Target, a DUF3892 domain-containing protein from Chloroflexota (possibly one domain of it): MGTKKLDGLVEAVRYGPDGDIVAVRMYERRGPTYSDSKIISREELVKRLKKGQTIVAGERKMYLASTFQVRFPIRLAGEKGREKLVTTQETPPPHDQLDGVPVF
Starting binder, an antibody Fv with its VH and VL chains: VH: EVQLQQSGPELEKPGASVKISCKASGYTFTEYSMNWVKQSNGKSLEWIGNILPLFGLTSYNQKFKGRATLTVDKSSSTAYMQLKSLTSEDSAVYYCARKAYLYSGLDYWGQGTTLTVSS VL: DIQMTQSPASLSASVGETVTITCRASKNIKNALAWYQQKQGKSPQLLVYNADSLAEGVPSRFSGSGSGTQFSLKINSLQPEDFGSYYCQHIYKNRITFGGGTKLEIK

Here is the predicted structure of the unmutated complex.
């Protein structure tokens, strides 16, 4: 994983009935700091990834201000127009899969 | 200060419908999923389903799919559970409960609503 | 779906004793397990989340342990207020399942 600045950190995920993600809860970079976490749609997350944003799965360390524990990058995998949200999977899964991310 | 206040006891006949309310206060209602739980005979706990109010996203226990409907009114921070085609087996206490944001548990519960279904 | 097997179904104990309640999942649920206490006539209350973390205000005589498929709730030095029912619960994706419960009665 590179040393790029993080544009966002996803701390939780919600799956829909069909097995794909419908929403995530994430922190967003705002200049030198990060926002409070907020819930955004799958469509918005995909839009940000396609714009080249660096978004990871991880958690906020409560004891250290503005410090995150990064676990995995979040990326799009698979065919254009049918991409799936994944972390480290080499083969695109049939549905979105963010292993190890808490469900809300 | 988080509080979940449920509507009062219900007495219904078989075949009827009932709608139970759960008014939330003390937190940002739209950002936490609300869960509904049935307790039969003061013992068994069964999850009915949940709703994320921000987007109206629902998930249901298969046993209740088609009979239970979960809705919200964001302006009043109130969640609703409607149960139709009642039978005597639906006699139970029904709870609303908030999902803890990043944890595996339901951290705040309503006081419960007793439903009695009898001929 | 994941089955939760909670045991024992009932347990009699005296004040001051130590008791352990167990919960077994049919599949690996990592640490996605919670424990609840329900006193007669009251709503369930969260005791433990993420398998081993105590909820706010819960006395330290309660402890949760386990991961994967085997989980335990231990109550050291039982107090009169600890008698009641206990439930485990897991969450998998957006689905929740409860264990069958354990009624803890005064001997």
């Amino acid at each position: 994983m590179g040393t790029k600045k993080l544009d966002g950190l996803v701390e939780a995920v919600r799956y829909g009935p069909d097995g794909d993600i419908v929403a995530v809860r994430m922190y967003e970079r705002r200049g030198p700091t990060y926002s409070d976490s907020k819930i955004i749609s799958r469509e918005e997350l995909v839009k940000r990834l396609k714009k080249g944003q660096t978004i990871v799965a991880g958690e906020r360390k409560m004891y250290l201000a503005s410090t995150f524990q990064v676990r995995f990058p979040i990326r799009l995998a698979g065919e254009k127009g049918r991409e799936k949200l994944v972390t480290t999977q080499e083969t695109p899964p049939p549905h979105d899969q963010l292993d190890g991310v808490p469900v809300f | 200060e988080v509080q979940l206040q449920q509507s009062g006891p219900e007495l219904e006949k078989p075949g009827a419908s009932v709608k139970i309310s759960c008014k939330a206060s003390g937190y940002t209602f739209t950002e936490y999923s609300m869960n509904w739980v049935k307790q039969s005979n003061g013992k068994s706990l069964e999850w009915i389903g949940n709703i994320l109010p921000l987007f109206g996203l629902t998930s249901y226990n298969q046993k209740f799919k088609g009979r239970a409907t979960l809705t919200v009114d964001k302006s009043s921070s109130t969640a609703y559970m409607q149960l139709k085609s009642l039978t005597s087996e639906d006699s139970a206490v029904y709870y609303c409960a908030r999902k803890a944001y990043l944890y595996s548990g339901l951290d705040y519960w309503g006081q419960g609503t007793t439903l009695t279904v009898s001929s | 779906d994941i089955q939760m097997t909670q045991s024992p179904a009932s347990l009699s104990a005296s004040v001051g004793e130590t008791v352990t309640i167990t919960c077994r999942a049919s599949k690996n649920i990592k640490n996605a397990l919670a424990w609840y206490q329900q006193k007669q006539g009251k709503s369930p209350q969260l005791l433990v989340y993420n398998a081993d973390s105590l909820a706010e205000g819960v006395p330290s005589r309660f402890s949760g342990s386990g991961s994967g498929t085997q989980f335990s709730l231990k109550i050291n030095s039982l107090q009169p207020e600890d008698f009641g029912s206990y439930y485990c619960q897991h969450i998998y994706k957006n689905r929740i399942t409860f264990g069958g419960g354990t009624k803890l009665e005064i001997k």

Residues are numbered sequentially along each chain. The structures here are computed, not measured, and so is every verdict on binding, which rests on how favorably a structure prediction model rates the interface. Whether any of these designs really binds is unknown.

The site on the target combines strands and loops. Arg14 and Arg25 give it positive charge and Glu11 a negative one. Val22, Ala23 and Ile39 form a greasy patch, Val103 and Phe104 add a second, and Tyr15 sits beside a loop containing Gly16, Pro17 and Gly19. In the starting model, VH covers the arginines and the first patch: Glu31 forms a salt bridge with Arg25, Asn50 hydrogen-bonds to Arg14, and Leu52, Leu54 and Phe55 lie against Ile39. VH Tyr101 hydrogen-bonds to Arg25, while VH Leu102 rests on Glu11. On VL, Lys93 and Asn94 meet Tyr15. This is the first template; each candidate changes the current template, and replaces it only if predicted to bind better.

The first candidate pairs VH Asn50 to Arg with VH Leu102 to Arg. To sum up the pair in a word, it'd be worse, and by a large predicted margin. In the template, Asn50 hydrogen-bonds to the target's Arg14 and Leu102 rests on Glu11. The model gives no trustworthy placement for the variant, so its new contacts can't be read. One plausible factor is that Arg50 brings positive charge towards Arg14. The template stays.

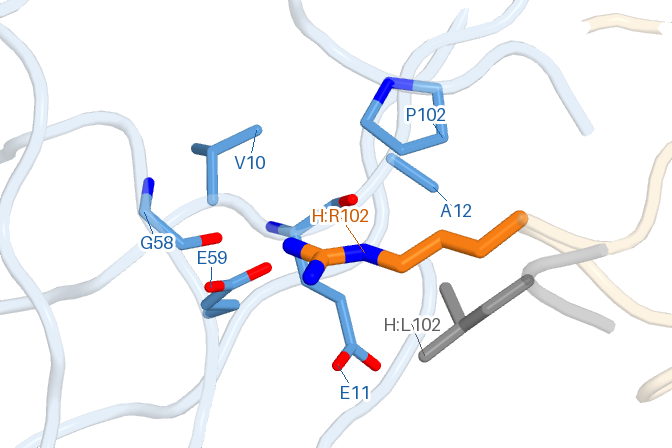
VH Leu102 to Arg, old side chain gray and new one orange, laid onto the earlier design's pose near target residues Glu11, Ala12 and Pro102 in blue. Only one of the repeated predictions is pictured each time, with dashes for its possible hydrogen bonds; the discussion ignores those that don't recur across predictions.

Next come VH Leu52 to Ile and VH Tyr101 to Phe. The sequence containing both is predicted to bind the target much more loosely. Leu52 touches Arg14, Ile39 and Phe104 in the template, and Tyr101 both hydrogen-bonds to Arg25 and lies against it. Again the variant's pose is too uncertain to interpret. Phe has no hydroxyl, so losing the bond to Arg25 may contribute, though the two replacements can't be separated. The template is unchanged.

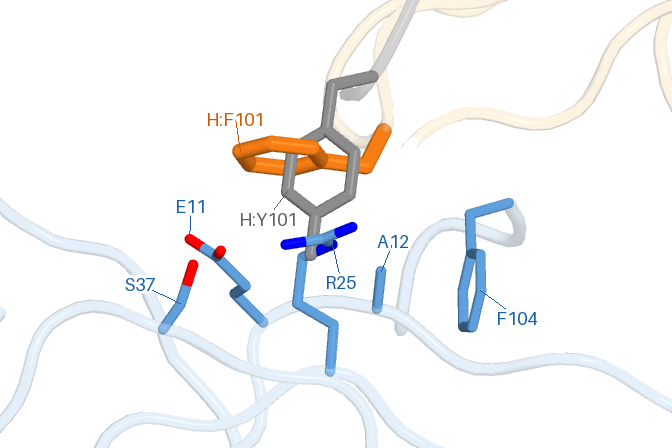
VH Tyr101 to Phe, shown with target residues Glu11, Ala12, Arg25 and Phe104.

The next candidate joins VH Lys99 to Leu and VH Gly105 to Ala. Applied to this binder, the pair is predicted to be strongly beneficial for binding the target. Lys99 only grazes Val103, whereas Leu99 settles against Phe104. Residue 105 has no steady target contact before or after. Tyr101 also gains contact with Ala12, while Phe55 loses Ala23 and Leu102 loses Glu11. A greasy side chain beside Phe104 probably suits this spot better than a charged one, but Ala105's share is unknown. Both replacements enter the template.

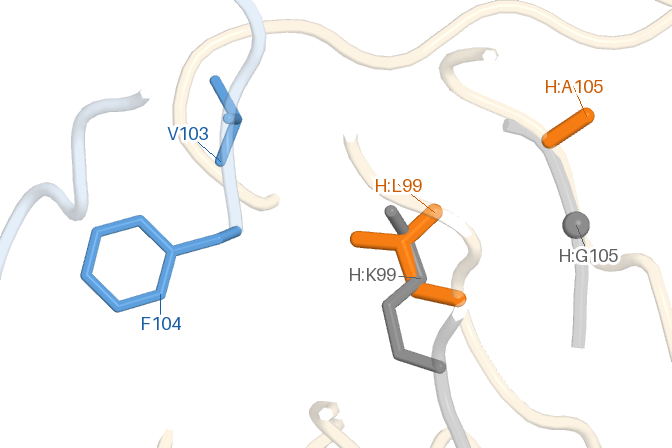
VH Lys99 to Leu and Gly105 to Ala, shown with target residues Val103 and Phe104.

Now VH Ile51 to Asp is combined with VL Lys93 to Phe. One would expect this variant, compared with the template, to bind the target more weakly. Ile51 has only a glancing contact with Arg14, and Asp51 has none that lasts. Lys93 lies along Tyr15 and hydrogen-bonds to the backbone of Gly19 and Asp96; Phe93 keeps only the Tyr15 contact. Its side chain can't hydrogen-bond, which may account for part of the loss. The template stays.

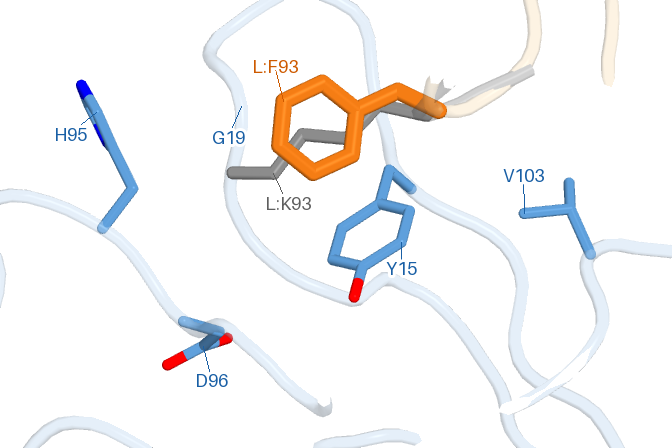
VL Lys93 to Phe, shown with target residues Tyr15, Gly19, His95, Asp96 and Val103.

VH Ser33 to Gly comes with VL Ile91 to Met. With this pair, the binder is predicted to hold the target far less firmly. Ser33 lightly touches Arg14 and Phe104, and Gly33 loses both. Met91 actually makes fuller contact with Val103 than Ile91 does, though neighboring VL Asn94 lets go of that residue. These modest shifts don't explain so large a drop. Neither replacement is kept.

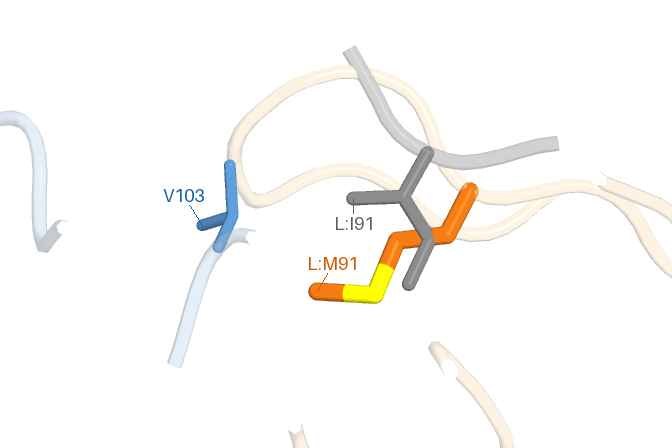
VL Ile91 to Met, shown with target residue Val103.

Two neighbors change next: VH Leu57 to Tyr and VH Ser59 to Glu. Here is the call: predicted binding is about flat. Leu57 touches Arg14 and hydrogen-bonds to it through its own backbone. Tyr57 loses that bond but reaches Val22 as well as Arg14. Glu59 brushes the same Arg14 and Tyr15 as Ser59, plus Gly16 and Pro17. The gains and losses may roughly cancel. With no improvement, the template stays.

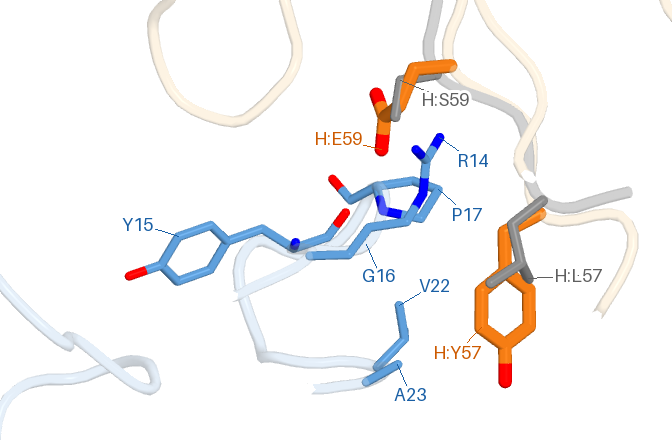
VH Leu57 to Tyr and Ser59 to Glu, shown with target residues Arg14, Tyr15, Gly16, Pro17, Val22 and Ala23.

VH Thr58 to Tyr is tried with VL Lys93 to Val. In a word, the pair looks worse, and the predicted loss is large. Tyr58 meets Arg14 as lightly as Thr58 did. Val93 still touches Tyr15 but gives up the hydrogen bonds to the backbone of Gly19 and Asp96, as a nonpolar side chain must. That may be part of the cost; the contacts don't reveal how much Tyr58 adds. The template stands.

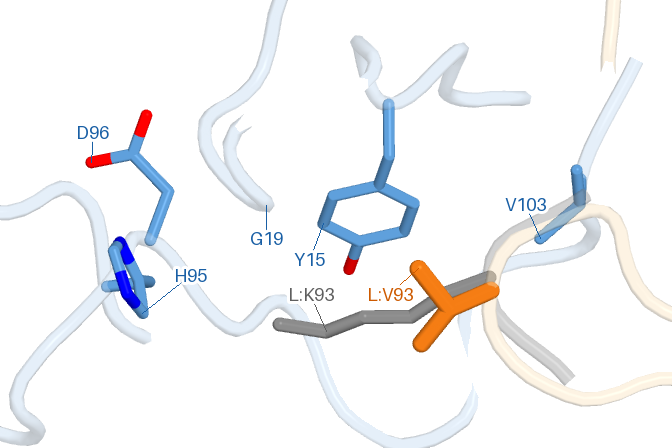
VL Lys93 to Val, shown with target residues Tyr15, Gly19, His95, Asp96 and Val103.

Two VL residues change together: Ile91 to Leu and Asn94 to Asp. The sequence containing them is predicted to bind the target more loosely. Leu91 presses on Val103, which Ile91 only skims. Asn94 hydrogen-bonds to the backbone of Tyr15 and also touches Tyr15 and Val103; Asp94 has just slight contact with Tyr15, Gly16 and Pro17. The weakened hold at position 94 may outweigh the gain at 91. The template is retained.

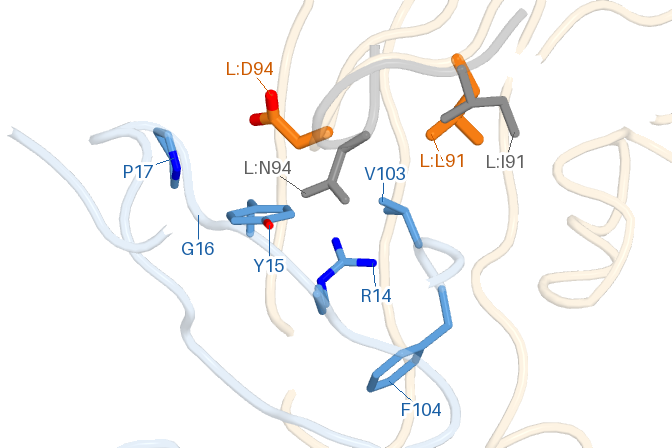
VL Ile91 to Leu and Asn94 to Asp, shown with target residues Arg14, Tyr15, Gly16, Pro17, Val103 and Phe104.

VH Ser33 to Tyr now accompanies VL Lys93 to Phe. Applied to this binder, the pair is predicted to be severely detrimental to binding the target. Ser33 sits lightly near Arg14 and Phe104, and Lys93 holds Tyr15, Gly19 and Asp96 as before. The variant's pose is unreliable, so no new contacts can be named. Tyr is far bulkier than Ser and may not fit, but that remains a guess. The template is unchanged.

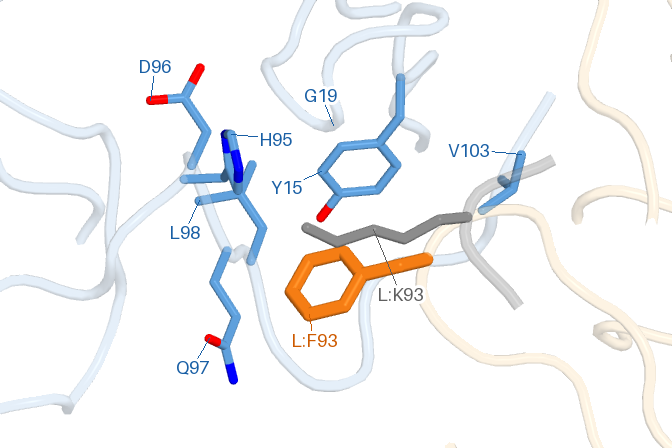
VL Lys93 to Phe in the candidate that also carries VH Ser33 to Tyr, shown with target residues Tyr15, Gly19, His95, Asp96, Gln97 and Val103.

Attention returns to VH with Leu99 to Pro and Tyr101 to Trp. One would expect this variant, compared with the template, to bind the target much more weakly. Pro99 loses Leu99's contact with Phe104. Tyr101 hydrogen-bonds to Glu11 and Arg25 and touches Ala12 and Phe104 too; Trp101 keeps Glu11 and Arg25, the latter bonded through its own backbone, but leaves Ala12 and Phe104. Losing nonpolar contact with Phe104 at both positions plausibly hurts. Neither replacement is adopted.

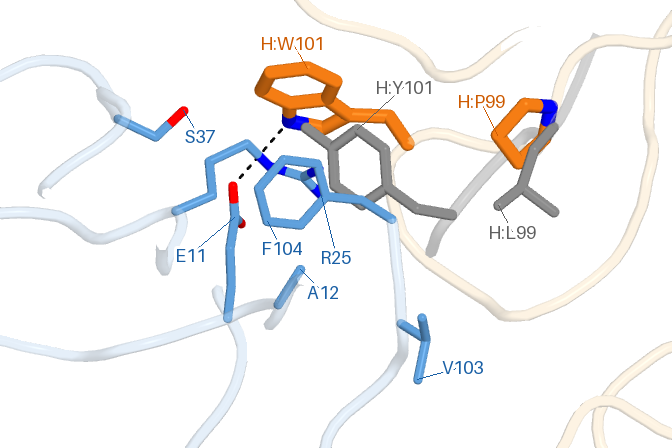
VH Leu99 to Pro and Tyr101 to Trp, shown with target residues Glu11, Ala12, Arg25, Val103 and Phe104.

VH Leu54 to Ala is combined with VH Leu57 to Asp. With these, the binder is predicted to hold the target more firmly. Ala54 merely grazes Ile39, where Leu54 had solid contact. Asp57 keeps the backbone hydrogen bond to Arg14 and adds a salt bridge with it. Phe55 gains Ala23 and Ser41, and VL Lys93 gains a hydrogen bond to Gln97, while VL Asn94 loses its bond to Tyr15. The opposite charges of Asp57 and Arg14 probably help. Both replacements join the template.

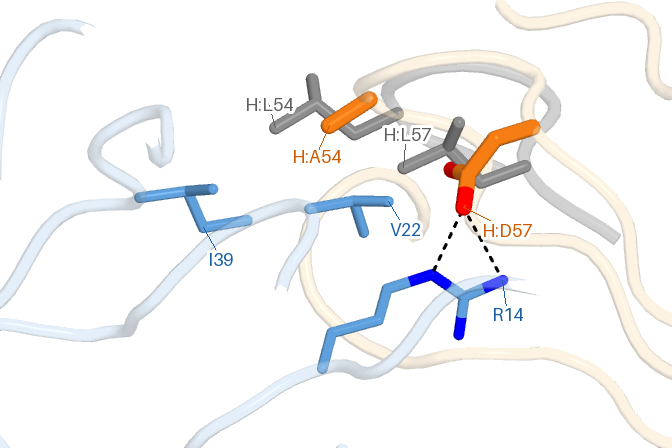
VH Leu54 to Ala and Leu57 to Asp, shown with target residues Arg14, Val22 and Ile39.

VH Asn50 to Arg reappears, this time with VH Ser59 to Gln. Here is the call: predicted binding is sharply down. Asn50 is still hydrogen-bonded to Arg14, and Ser59 brushes Tyr15, Gly16 and Pro17. No dependable pose emerges for the variant. As before, an arginine facing Arg14 may be poorly placed, though Gln59 could contribute. The template stays.

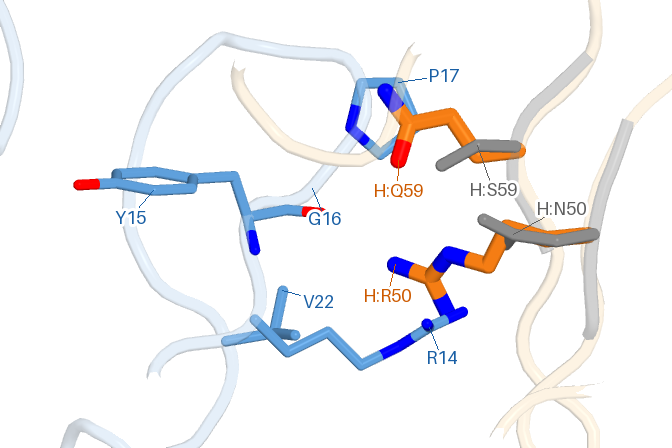
VH Asn50 to Arg and Ser59 to Gln, laid onto the earlier design's pose with target residues Arg14, Tyr15, Gly16, Pro17 and Val22.

VH Phe55 to Leu is paired with VL Ala32 to Ile. In a word, the pair is predicted to be better. Yet Leu55 touches only Ile39, where Phe55 also reached Ala23 and Ser41, and residue 32 has no steady target contact either way. Elsewhere, VL Tyr92 gains a hydrogen bond to Gln97, and VH Glu31 has less contact with Arg25. The contacts don't clearly explain the gain. Both replacements are carried forward.

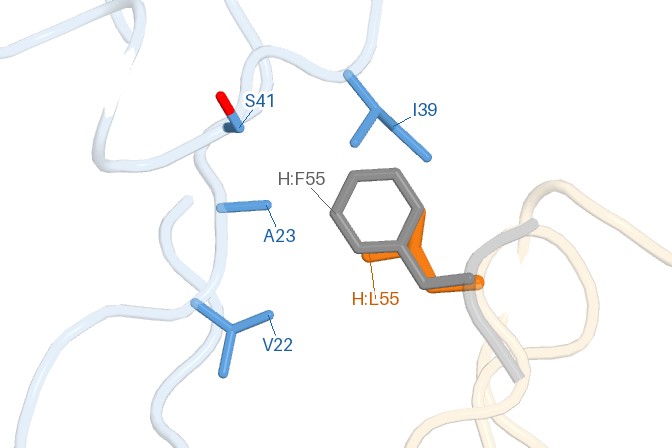
VH Phe55 to Leu, shown with target residues Val22, Ala23, Ile39 and Ser41.

VH Leu55 to Phe reverses one of those changes, alongside VL Lys93 to Arg. The sequence containing both is predicted to bind with about the same tightness. Phe55 again spreads over Val22, Ala23, Ile39 and Ser41. Arg93 keeps Tyr15 and the backbone bonds to Gly19 and Asp96, but loses Gln97, as does Tyr92. Arg preserves Lys's positive charge, which may be why it is tolerated. The template remains.

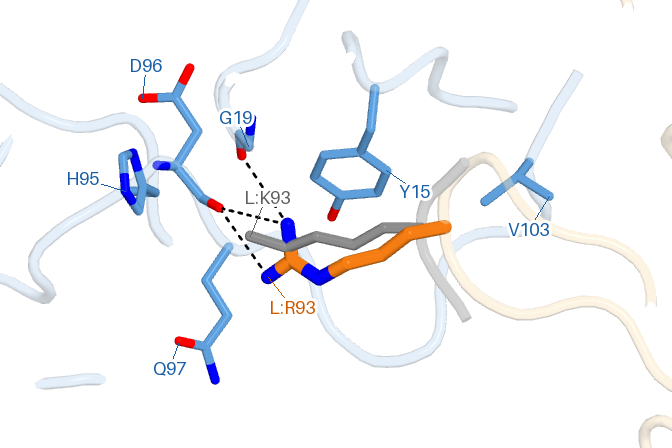
VL Lys93 to Arg, shown with target residues Tyr15, Gly19, His95, Asp96, Gln97 and Val103.

The same VH Leu55 to Phe is then joined by VL Lys93 to Tyr. Applied to this binder, the pair is predicted to be detrimental to binding the target. Phe55 covers Val22, Ala23 and Ile39, but Tyr93 keeps only Tyr15, losing the bonds to Gly19, Asp96 and Gln97. Since the previous candidate differs only at position 93, the comparison favors Arg over Tyr there, perhaps because of its charge. The template is unchanged.

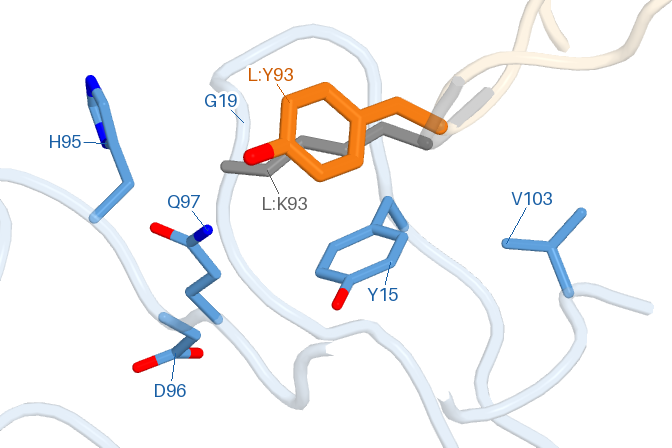
VL Lys93 to Tyr, shown with target residues Tyr15, Gly19, His95, Asp96, Gln97 and Val103.

The best design is therefore the template carrying Ala54, Leu55, Asp57, Leu99 and Ala105 on VH and Ile32 on VL. It is predicted to bind far better than the starting antibody.

Final design, VH and VL: VH: EVQLQQSGPELEKPGASVKISCKASGYTFTEYSMNWVKQSNGKSLEWIGNILPALGDTSYNQKFKGRATLTVDKSSSTAYMQLKSLTSEDSAVYYCARLAYLYSALDYWGQGTTLTVSS VL: DIQMTQSPASLSASVGETVTITCRASKNIKNILAWYQQKQGKSPQLLVYNADSLAEGVPSRFSGSGSGTQFSLKINSLQPEDFGSYYCQHIYKNRITFGGGTKLEIK

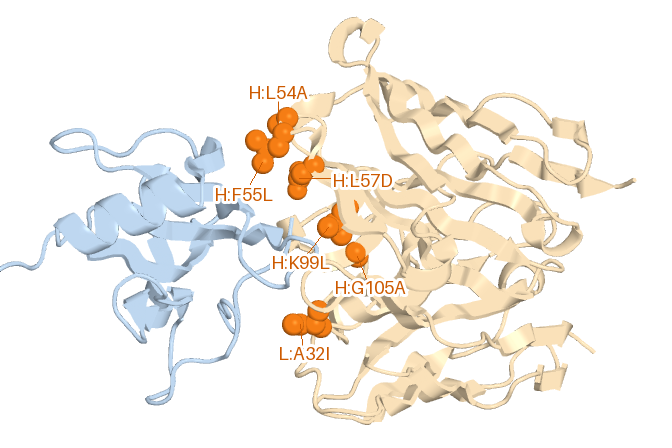
The whole final complex, target pale blue and binder pale orange, with side chains that differ from the start as orange spheres.

What the predictions favor, then, is a binder that matches each part of this site. Near Arg14, they favor polar Asn at VH 50 and acidic Asp at VH 57; Arg at 50 fares badly in both pairings. At Arg25, VH Glu31 supplies the opposite charge. VH Tyr101 links Glu11, Arg25 and Phe104, and neither Phe nor Trp does well there, though always with a partner change. Phe104 appears to want a greasy neighbor such as Leu at VH 99, not Lys or Pro. Against Ile39, VH 55 seems to accept either Leu or Phe. On VL, position 93 favors a long, positively charged side chain that can reach Tyr15, Gly19 and Asp96: Lys or Arg, rather than Phe, Val or Tyr. VH Ser33 and VL Ile91 are best left alone for now, since every candidate changing them is predicted to be weaker, but those replacements were never tested singly.